# Stepwise mutation of a nanobody against an ECF sigma factor

Target, an actinomycete RNA polymerase sigma-24 subunit of the ECF subfamily: MKVPAFPPDGSGFDAFVRQSAAGLLRLGNILTLDRAAAEDLAQETLIRVGLAWPRLRADGNPVGYAQRTMTNLFLNQRRRRRPVPIGTIPEIAREDTALAAVDSTATVRRILASLPPKQRAVIALRYVADLSDDEIGRLLDCAPATVRSQLSRGLSRLRATLTTEG

Starting binder, a 116-residue nanobody: QVQLQESGGGLVQAGGSLRLSCVASGRISSDNAMVWFRQAPGKERKFVAAIIFEIEIYAESVKGRFTISRDNAKNTVHLQMNSLKPEDTAVYYCHSVRLGGFEGYWGKGTQVTVSS

Structure prediction before any mutation:
Amino acid sequence: MKVPAFPPDGSGFDAFVRQSAAGLLRLGNILTLDRAAAEDLAQETLIRVGLAWPRLRADGNPVGYAQRTMTNLFLNQRRRRRPVPIGTIPEIAREDTALAAVDSTATVRRILASLPPKQRAVIALRYVADLSDDEIGRLLDCAPATVRSQLSRGLSRLRATLTTEG
Amino acid sequence: QVQLQESGGGLVQAGGSLRLSCVASGRISSDNAMVWFRQAPGKERKFVAAIIFEIEIYAESVKGRFTISRDNAKNTVHLQMNSLKPEDTAVYYCHSVRLGGFEGYWGKGTQVTVSS
Repeated sequence: MKVPAFPPDGSGFDAFVRQSAAGLLRLGNILTLDRAAAEDLAQETLIRVGLAWPRLRADGNPVGYAQRTMTNLFLNQRRRRRPVPIGTIPEIAREDTALAAVDSTATVRRILASLPPKQRAVIALRYVADLSDDEIGRLLDCAPATVRSQLSRGLSRLRATLTTEG
Repeated sequence: QVQLQESGGGLVQAGGSLRLSCVASGRISSDNAMVWFRQAPGKERKFVAAIIFEIEIYAESVKGRFTISRDNAKNTVHLQMNSLKPEDTAVYYCHSVRLGGFEGYWGKGTQVTVSS
């Protein structure tokens, strides 16, 4: 899907997209664990940033707005409907112990898929988006202590994750 | 594009130790997962250990005996293998996964042989 045309306020938005799209796609990939879903999420995010651009250009934090928008779209999608079955992660990675040699990322995807969505979001914001506990708290509308708790639980879950044989 | 080179394999007696190293030619950052796999003759590659973000993850068969670590300044990942058993005999492969796009790269492997 193409990014739709925006009003002729071209000052800065095209540059923002060029500078930020890769980072947003990286965040989307960690959140969704599926390239197509990550691309769709990034495109929806950029559409919403574009619609808000006149305000964001004046107020000066479009990167933060984009990160918040993407994360909320992801989390709201998980809350509003039954989560798409783990099959939005490539089914080969979940069901097939004889993984194809070309799917070299399946084990890492499975490990990350073990995280509840909120914990994966906090971890992605911390380690991929490089945000502090305070910044994540403002983004998710929760106290920094809650961010630290979610981060600690997510990291503990990763430590406890074991790759089962078959 | 990342190229990976493993070293440190060899022959060791059961109960002994080896330290494997994996040097990356491209920059390795916090959004790269580094993974060790092993493959015994006639078997599939099996997960051994990973470091994702700053978290170490181990297969049950090696937990407590093996330690994975990362030195980002040197673009190097290590696997310290203690209390080795004949069952640990395999070719050990280093694997890098860039989390932002899930691009995976493999090293050529290093042989570990544990004699009884």

The site was largely helical and hydrophobic. In the binder's CDR2, Phe53 lay against target Leu112, Ile123 and Tyr127, and Ile55 against target Leu155, Leu158 and Arg159. Binder Ala33 (CDR1) and Val97 (CDR3) covered target Val108, while the rest of CDR3 reached target Asn29, Ile30, Leu33 and Arg109. Residues are numbered sequentially along each chain, not by an antibody scheme. All structures and mutation effects were computed, not measured. Each step was compared with the template, the best design up to that point.

Step 1. Introduced into the starting binder, Gly101Gln was a predicted improvement for binding. This CDR3 position only grazed target Asn29, before and after. The gains lay elsewhere: binder Arg38 formed a salt bridge and Ser61 a hydrogen bond with target Glu165, and binder Lys46 met target Gly166. The glutamine's own contacts did not explain the result. This variant became the template.

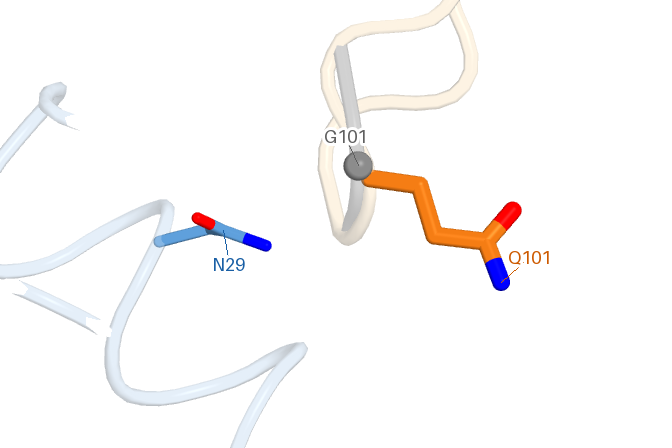
Gly101Gln is shown beside target Asn29, with the old side chain in gray, the new one in orange and the target in blue. In every panel, a dashed line is a polar contact in that particular model; the text follows the consensus of the predictions, so the two can differ.

Step 2. The variant with Val35Asn, Phe53Ala, Ala59Asp and Leu99Phe was assessed, and its predicted binding was far weaker than the template's. No reliable pose emerged, so new contacts could not be read. In the template, binder Phe53 had rested on target Ile123 and Tyr127, and binder Leu99 on target Ile30, while the other two positions were peripheral. Removing the Phe53 ring from its hydrophobic patch was a plausible cause, but was not tested alone.

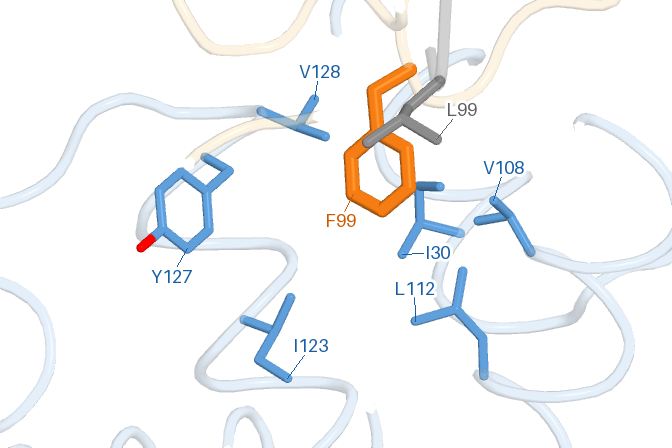
Leu99Phe is shown with target Ile30, Val108, Leu112, Ile123, Tyr127 and Val128.

Step 3. When Asp31Ala, Gly100Ala, Gln101Glu and Phe102Leu were introduced into the template, predicted binding held steady. In a shifted pose, the salt bridge to target Arg26 passed from binder Asp31 to Glu101. Binder Ala100 added packing against target Arg26 and Val128, and binder Leu102 traded target Thr105, Arg109 and Leu112 for Asp34 and Arg35. The salt bridge to target Glu165 was lost. Gains and losses may have cancelled, and the template was retained.

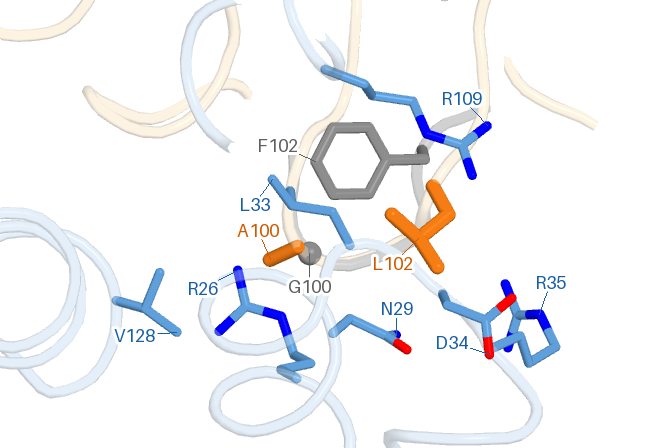
Phe102Leu and Gly100Ala are shown with target Arg26, Asn29, Leu33, Arg35 and Val128.

Step 4. Introduced together, His95Asp, Phe102Ile, Glu103Tyr and Gly104Ser were a large setback for predicted binding. Binder Phe102 had spanned target Asn29, Leu33, Thr105, Arg109 and Leu112, of which isoleucine kept only Thr105. Binder Asp95 still hydrogen-bonded to target Ser104, but the new tyrosine and serine found no lasting partner. Lost packing at position 102 probably contributed.

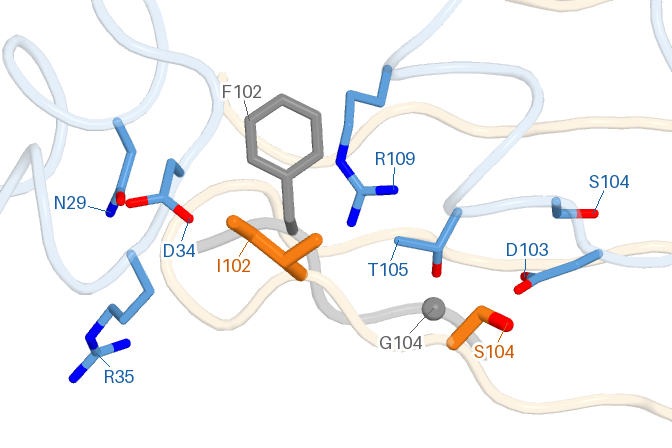
Phe102Ile and Gly104Ser are shown with target Asn29, Arg35, Ser104, Thr105 and Arg109.

Step 5. The Ile55Leu variant was assessed, and its modelled binding was far weaker than the template's. Leucine kept target Leu155 and Arg159 but lost Leu158. The pose shifted, separating binder Ala33 from target Val108 and binder Arg38 from target Glu165. Since the two side chains are equal in size and similarly hydrophobic, branching shape appeared to matter against this helix.

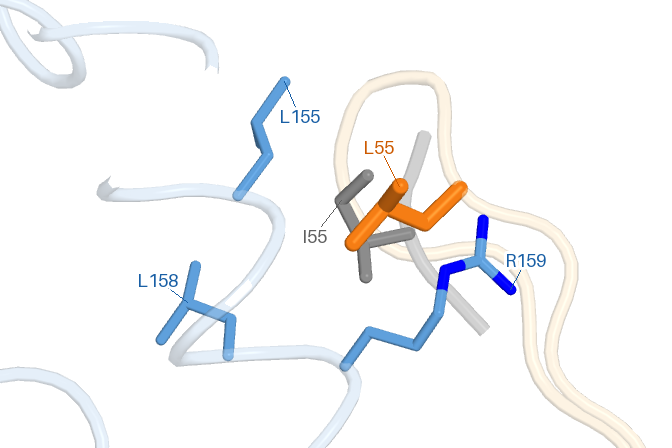
Ile55Leu is shown with target Leu155, Leu158 and Arg159.

Step 6. When Val97Glu and Gly100Ala were introduced, predicted binding declined. Where valine had touched target Thr105 and Val108, binder Glu97 hydrogen-bonded to the backbone of target Thr107, Val108 and Arg109. Binder Ala100 added packing against target Arg26 and Ile30. However, the pose moved, breaking the salt bridge to target Glu165 and lifting binder Phe47 off target Thr107. These losses may have outweighed the local gains.

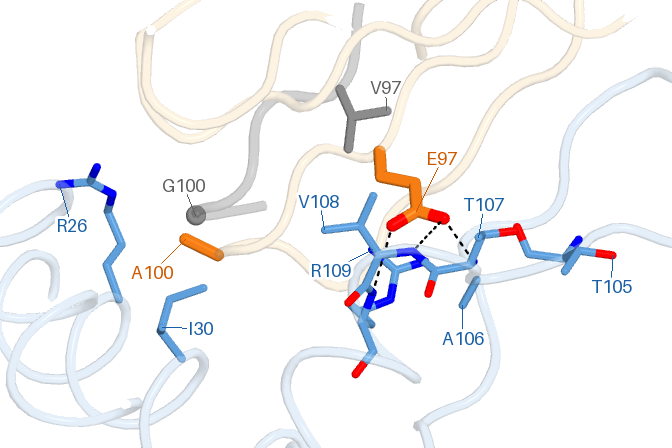
Val97Glu and Gly100Ala are shown with target Arg26, Ile30 and Thr105 through Arg109.

Step 7. Introduced alone, Gly104Asp was a large setback for computed binding. The CDR3 glycine had only brushed the target, whereas aspartate hydrogen-bonded to target Ser104. Other binder residues also gained contact with that serine, but binder Trp106 left it and binder Phe102 lost target Leu112. In this template, the new polar bond apparently did not repay the disturbed packing.

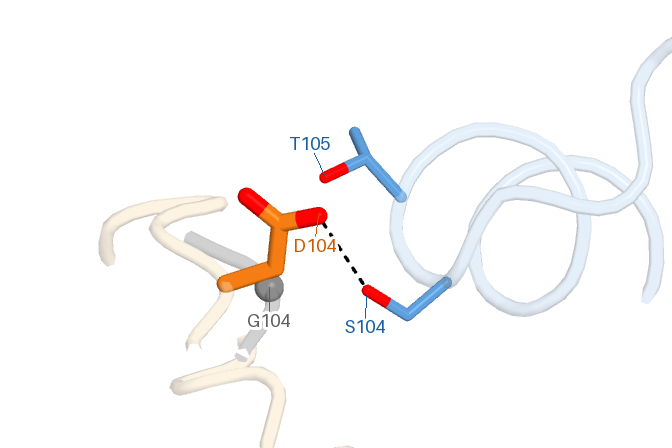
Gly104Asp is shown with target Ser104 and Thr105.

Step 8. The variant with Ser30Gly, Asn32Thr, Ile57Val and Gln101Glu was assessed, and its predicted binding was weaker than the template's. Binder Glu101 gained a salt bridge to target Arg26 and a backbone hydrogen bond to target Arg35. Against this, binder position 30 lost its hydrogen bond to the target Tyr127 backbone, and the shorter Val57 left target Ile111 and Leu158 for Leu162 as the pose shifted. Binder position 32 stayed off the interface. No single cause could be separated.

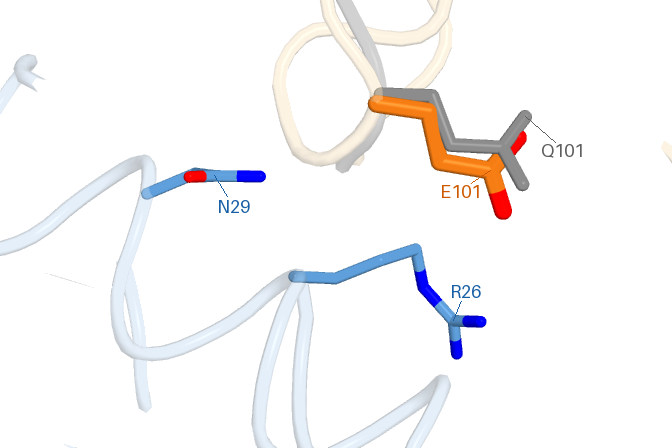
Gln101Glu is shown with target Arg26 and Asn29.

Step 9. When Glu56Gly and Phe102Leu were introduced, predicted binding improved. Binder Leu102 kept target Asn29, Leu33 and Arg109, gave up Thr105 and Leu112, and gained Asp34 and Arg35, with a backbone hydrogen bond to the latter. Binder Leu99 took over the contact with target Leu112. Binder position 56 remained at the margin of target Arg159. The smaller leucine may have let CDR3 settle against the target loop, although the glycine could also have contributed. Both mutations entered the template.

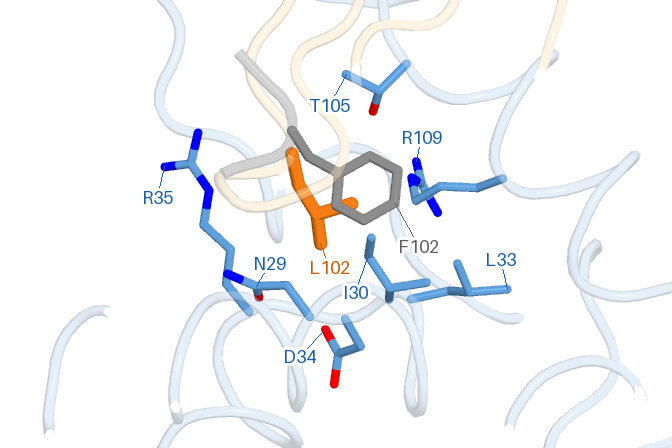
Phe102Leu is shown with target Asn29, Leu33, Asp34, Arg35 and Arg109.

Step 10. Introduced into this new template, Ala33Leu was a large setback for predicted binding. The CDR1 alanine had sat on target Val108, whereas leucine lay against target Ser104 and Thr105. The pose shifted, and binder Phe47 and Ile52 lost packing against the target helices. The space over Val108 was probably too small for leucine.

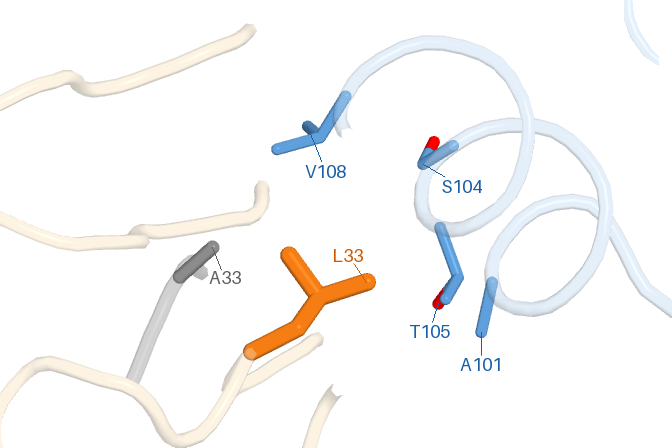
Ala33Leu is shown with target Ala101, Ser104, Thr105 and Val108.

Step 11. The variant with Ile55His, Val97Pro, Leu102Met and Gly104Ser was assessed, and its modelled binding was far weaker than the template's. The binder adopted a different pose, with His55 on target Phe13, Asp14 and Val17, and Pro97 on target Ile47 and Leu51. Binder Met102 and Ser104 made no persistent contact. Replacing hydrophobic anchors in both CDR2 and CDR3 likely spoiled the fit to the original site.

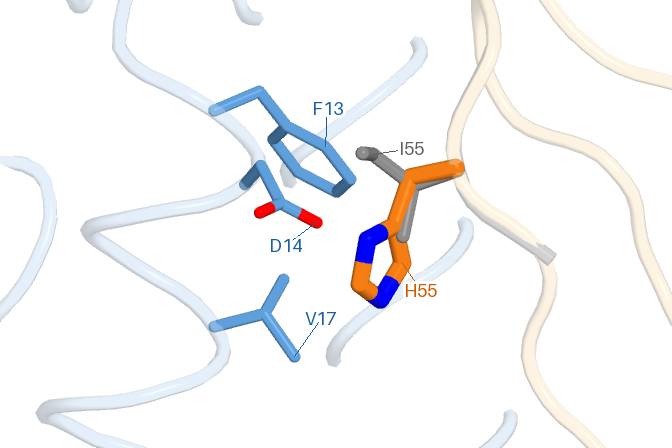
Ile55His is shown with target Phe13, Asp14 and Val17, with the old binder laid onto the new pose.

Step 12. When Asp31Glu, Ala59Arg, Leu102Trp and Gly104Lys were introduced, predicted binding declined. Binder Glu31 and Arg59 formed salt bridges with target Arg26 and Glu165, respectively, while Lys104 hardly engaged. The bulky Trp102 lost leucine's contacts with target Asn29, Asp34 and Arg35, including the backbone hydrogen bond, and binder Arg98 approached the like-charged target Arg26. The added salt bridges apparently did not compensate.

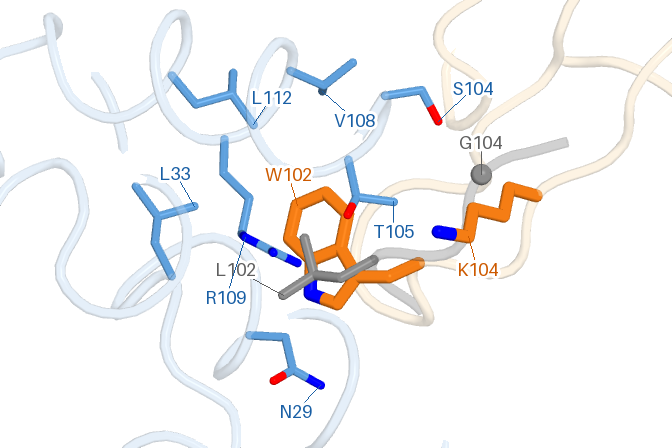
Leu102Trp and Gly104Lys are shown with target Asn29, Leu33, Ser104, Thr105 and Arg109.

Step 13. Introduced alone, Gln101Glu was a setback for computed binding. In this template, glutamine lay against target Arg26 and made a backbone hydrogen bond to target Arg35. Glutamate lost that bond and formed no salt bridge. Binder Leu102 also left target Asn29 and Leu33, and binder Arg98 drew near target Arg26. An acid next to the arginine was thus not sufficient by itself.

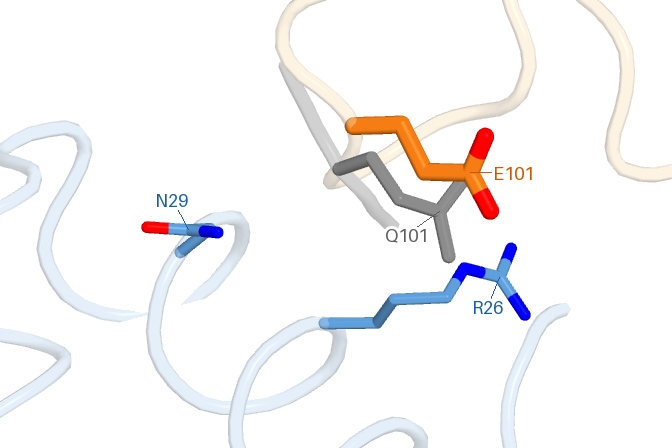
Gln101Glu is shown beside target Arg26 and Asn29.

Step 14. The variant with Val97Glu, Gly100Ala, Gln101Glu and Gly104Asp was assessed, and its predicted binding was stronger than the template's. In a shifted pose, binder Glu97 kept valine's contact with target Val108 and hydrogen-bonded to the backbone of Val108 and Arg109. These lie near the start of a helix, where exposed amides suit a carboxylate. Binder Ala100 added packing against target Arg26 and Val128. Binder Glu101 formed a salt bridge with target Arg26 while keeping the bond to Arg35, and Asp104 only skimmed target Thr105. Each mutation had appeared in an earlier setback, so the benefit seemed to depend on their combination or on the updated template. All four were carried forward.

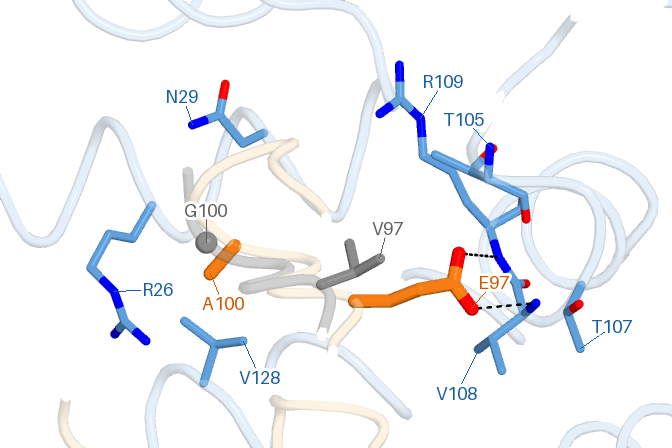
Val97Glu and Gly100Ala are shown with target Arg26, Asn29, Val108, Arg109 and Val128.

Step 15. When Asp31Ala and Glu54Asp were introduced, predicted binding held steady. Binder position 31 lost its salt bridge to target Arg26, and the shorter Asp54 withdrew almost entirely from target Tyr127. Both contacts seemed dispensable, the first perhaps because binder Glu101 also paired with that arginine. The template was retained.

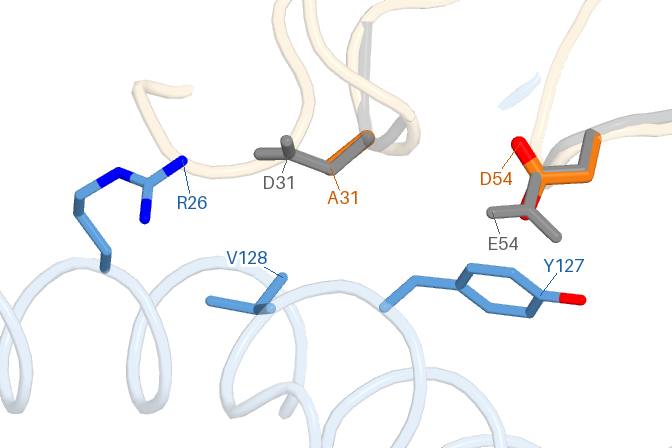
Asp31Ala and Glu54Asp are shown with target Arg26, Tyr127 and Val128.

Step 16. Introduced together, Ser30Gly, Ala33Gly, Ala59Phe and Asp104Asn were a setback for predicted binding. None of the new residues held a stable contact. Binder Ala33 and Ala59 had rested on target Val108 and Gly166, respectively, while the other two were marginal, so the alanine replacements were the likelier causes. CDR2 also lost backbone hydrogen bonds to target Tyr127 and Arg159.

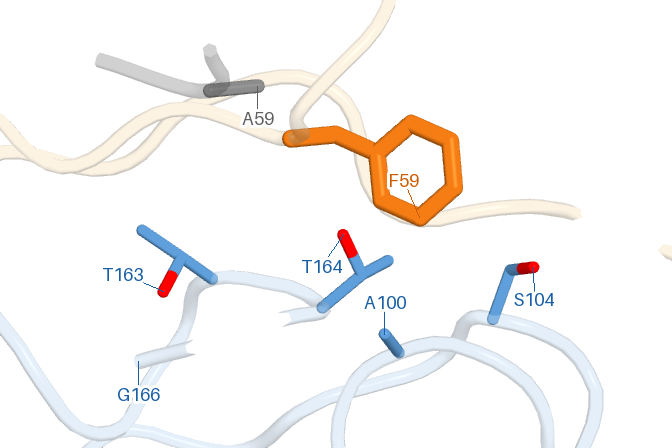
Ala59Phe is shown with target Thr163, Thr164 and Gly166.

Step 17. The variant with Glu54Ala, Ile55Val, Ile57Leu and Asp104Asn was assessed, and its modelled binding was far weaker than the template's. Binder positions 54, 55 and 57 lost target Tyr127, Leu155 and Leu158, respectively, and binder Phe53 lost target Ile30 and Leu112. Binder Asn104 stayed peripheral. Loosened hydrophobic packing across CDR2 was the probable explanation.

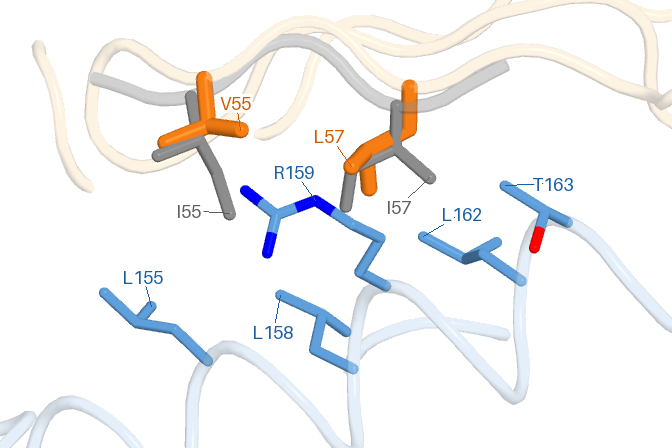
Ile57Leu and Ile55Val are shown with target Leu155, Leu158, Arg159, Leu162 and Thr163.

The best design came from step 14 and was predicted to bind far better than the starting nanobody. It carried Glu56Gly, Val97Glu, Gly100Ala, Gly101Glu, Phe102Leu and Gly104Asp.

Final sequence: QVQLQESGGGLVQAGGSLRLSCVASGRISSDNAMVWFRQAPGKERKFVAAIIFEIGIYAESVKGRFTISRDNAKNTVHLQMNSLKPEDTAVYYCHSERLAELEDYWGKGTQVTVSS

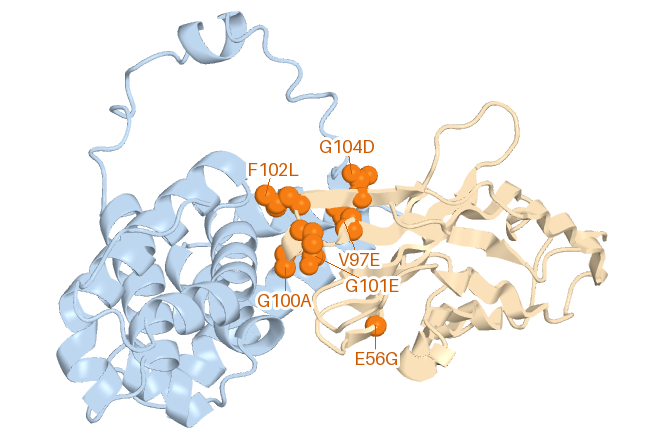
The final complex is shown with the target in pale blue, the binder in pale orange and the side chains that differ from the start as orange spheres.

The predictions favored a closely fitted hydrophobic CDR2. Binder Phe53 sat among target Ile30, Leu112, Ile123, Tyr127, Leu155 and Leu158, with binder Ile55 and Ile57 along the target helix from Leu155 to Leu162. In CDR1, alanine at position 33 suited the space over target Val108. In CDR3, the favored arrangement combined Glu97 at the backbone of target Val108 and Arg109, Leu99 against target Ile30 and Leu112, a small Ala100 and an acidic Glu101 at target Arg26, and Leu102 against target Leu33 through Arg35.

The predictions argued against enlarging binder Ala33 or replacing Ile55, even with leucine. Alanine at binder position 53 and isoleucine, methionine or tryptophan at 102 also looked unfavorable, though they were tested only alongside other mutations. The acids at 97, 101 and 104 were favored as a set with Ala100 but not piecemeal, and new polar contacts were generally a poor exchange for established packing.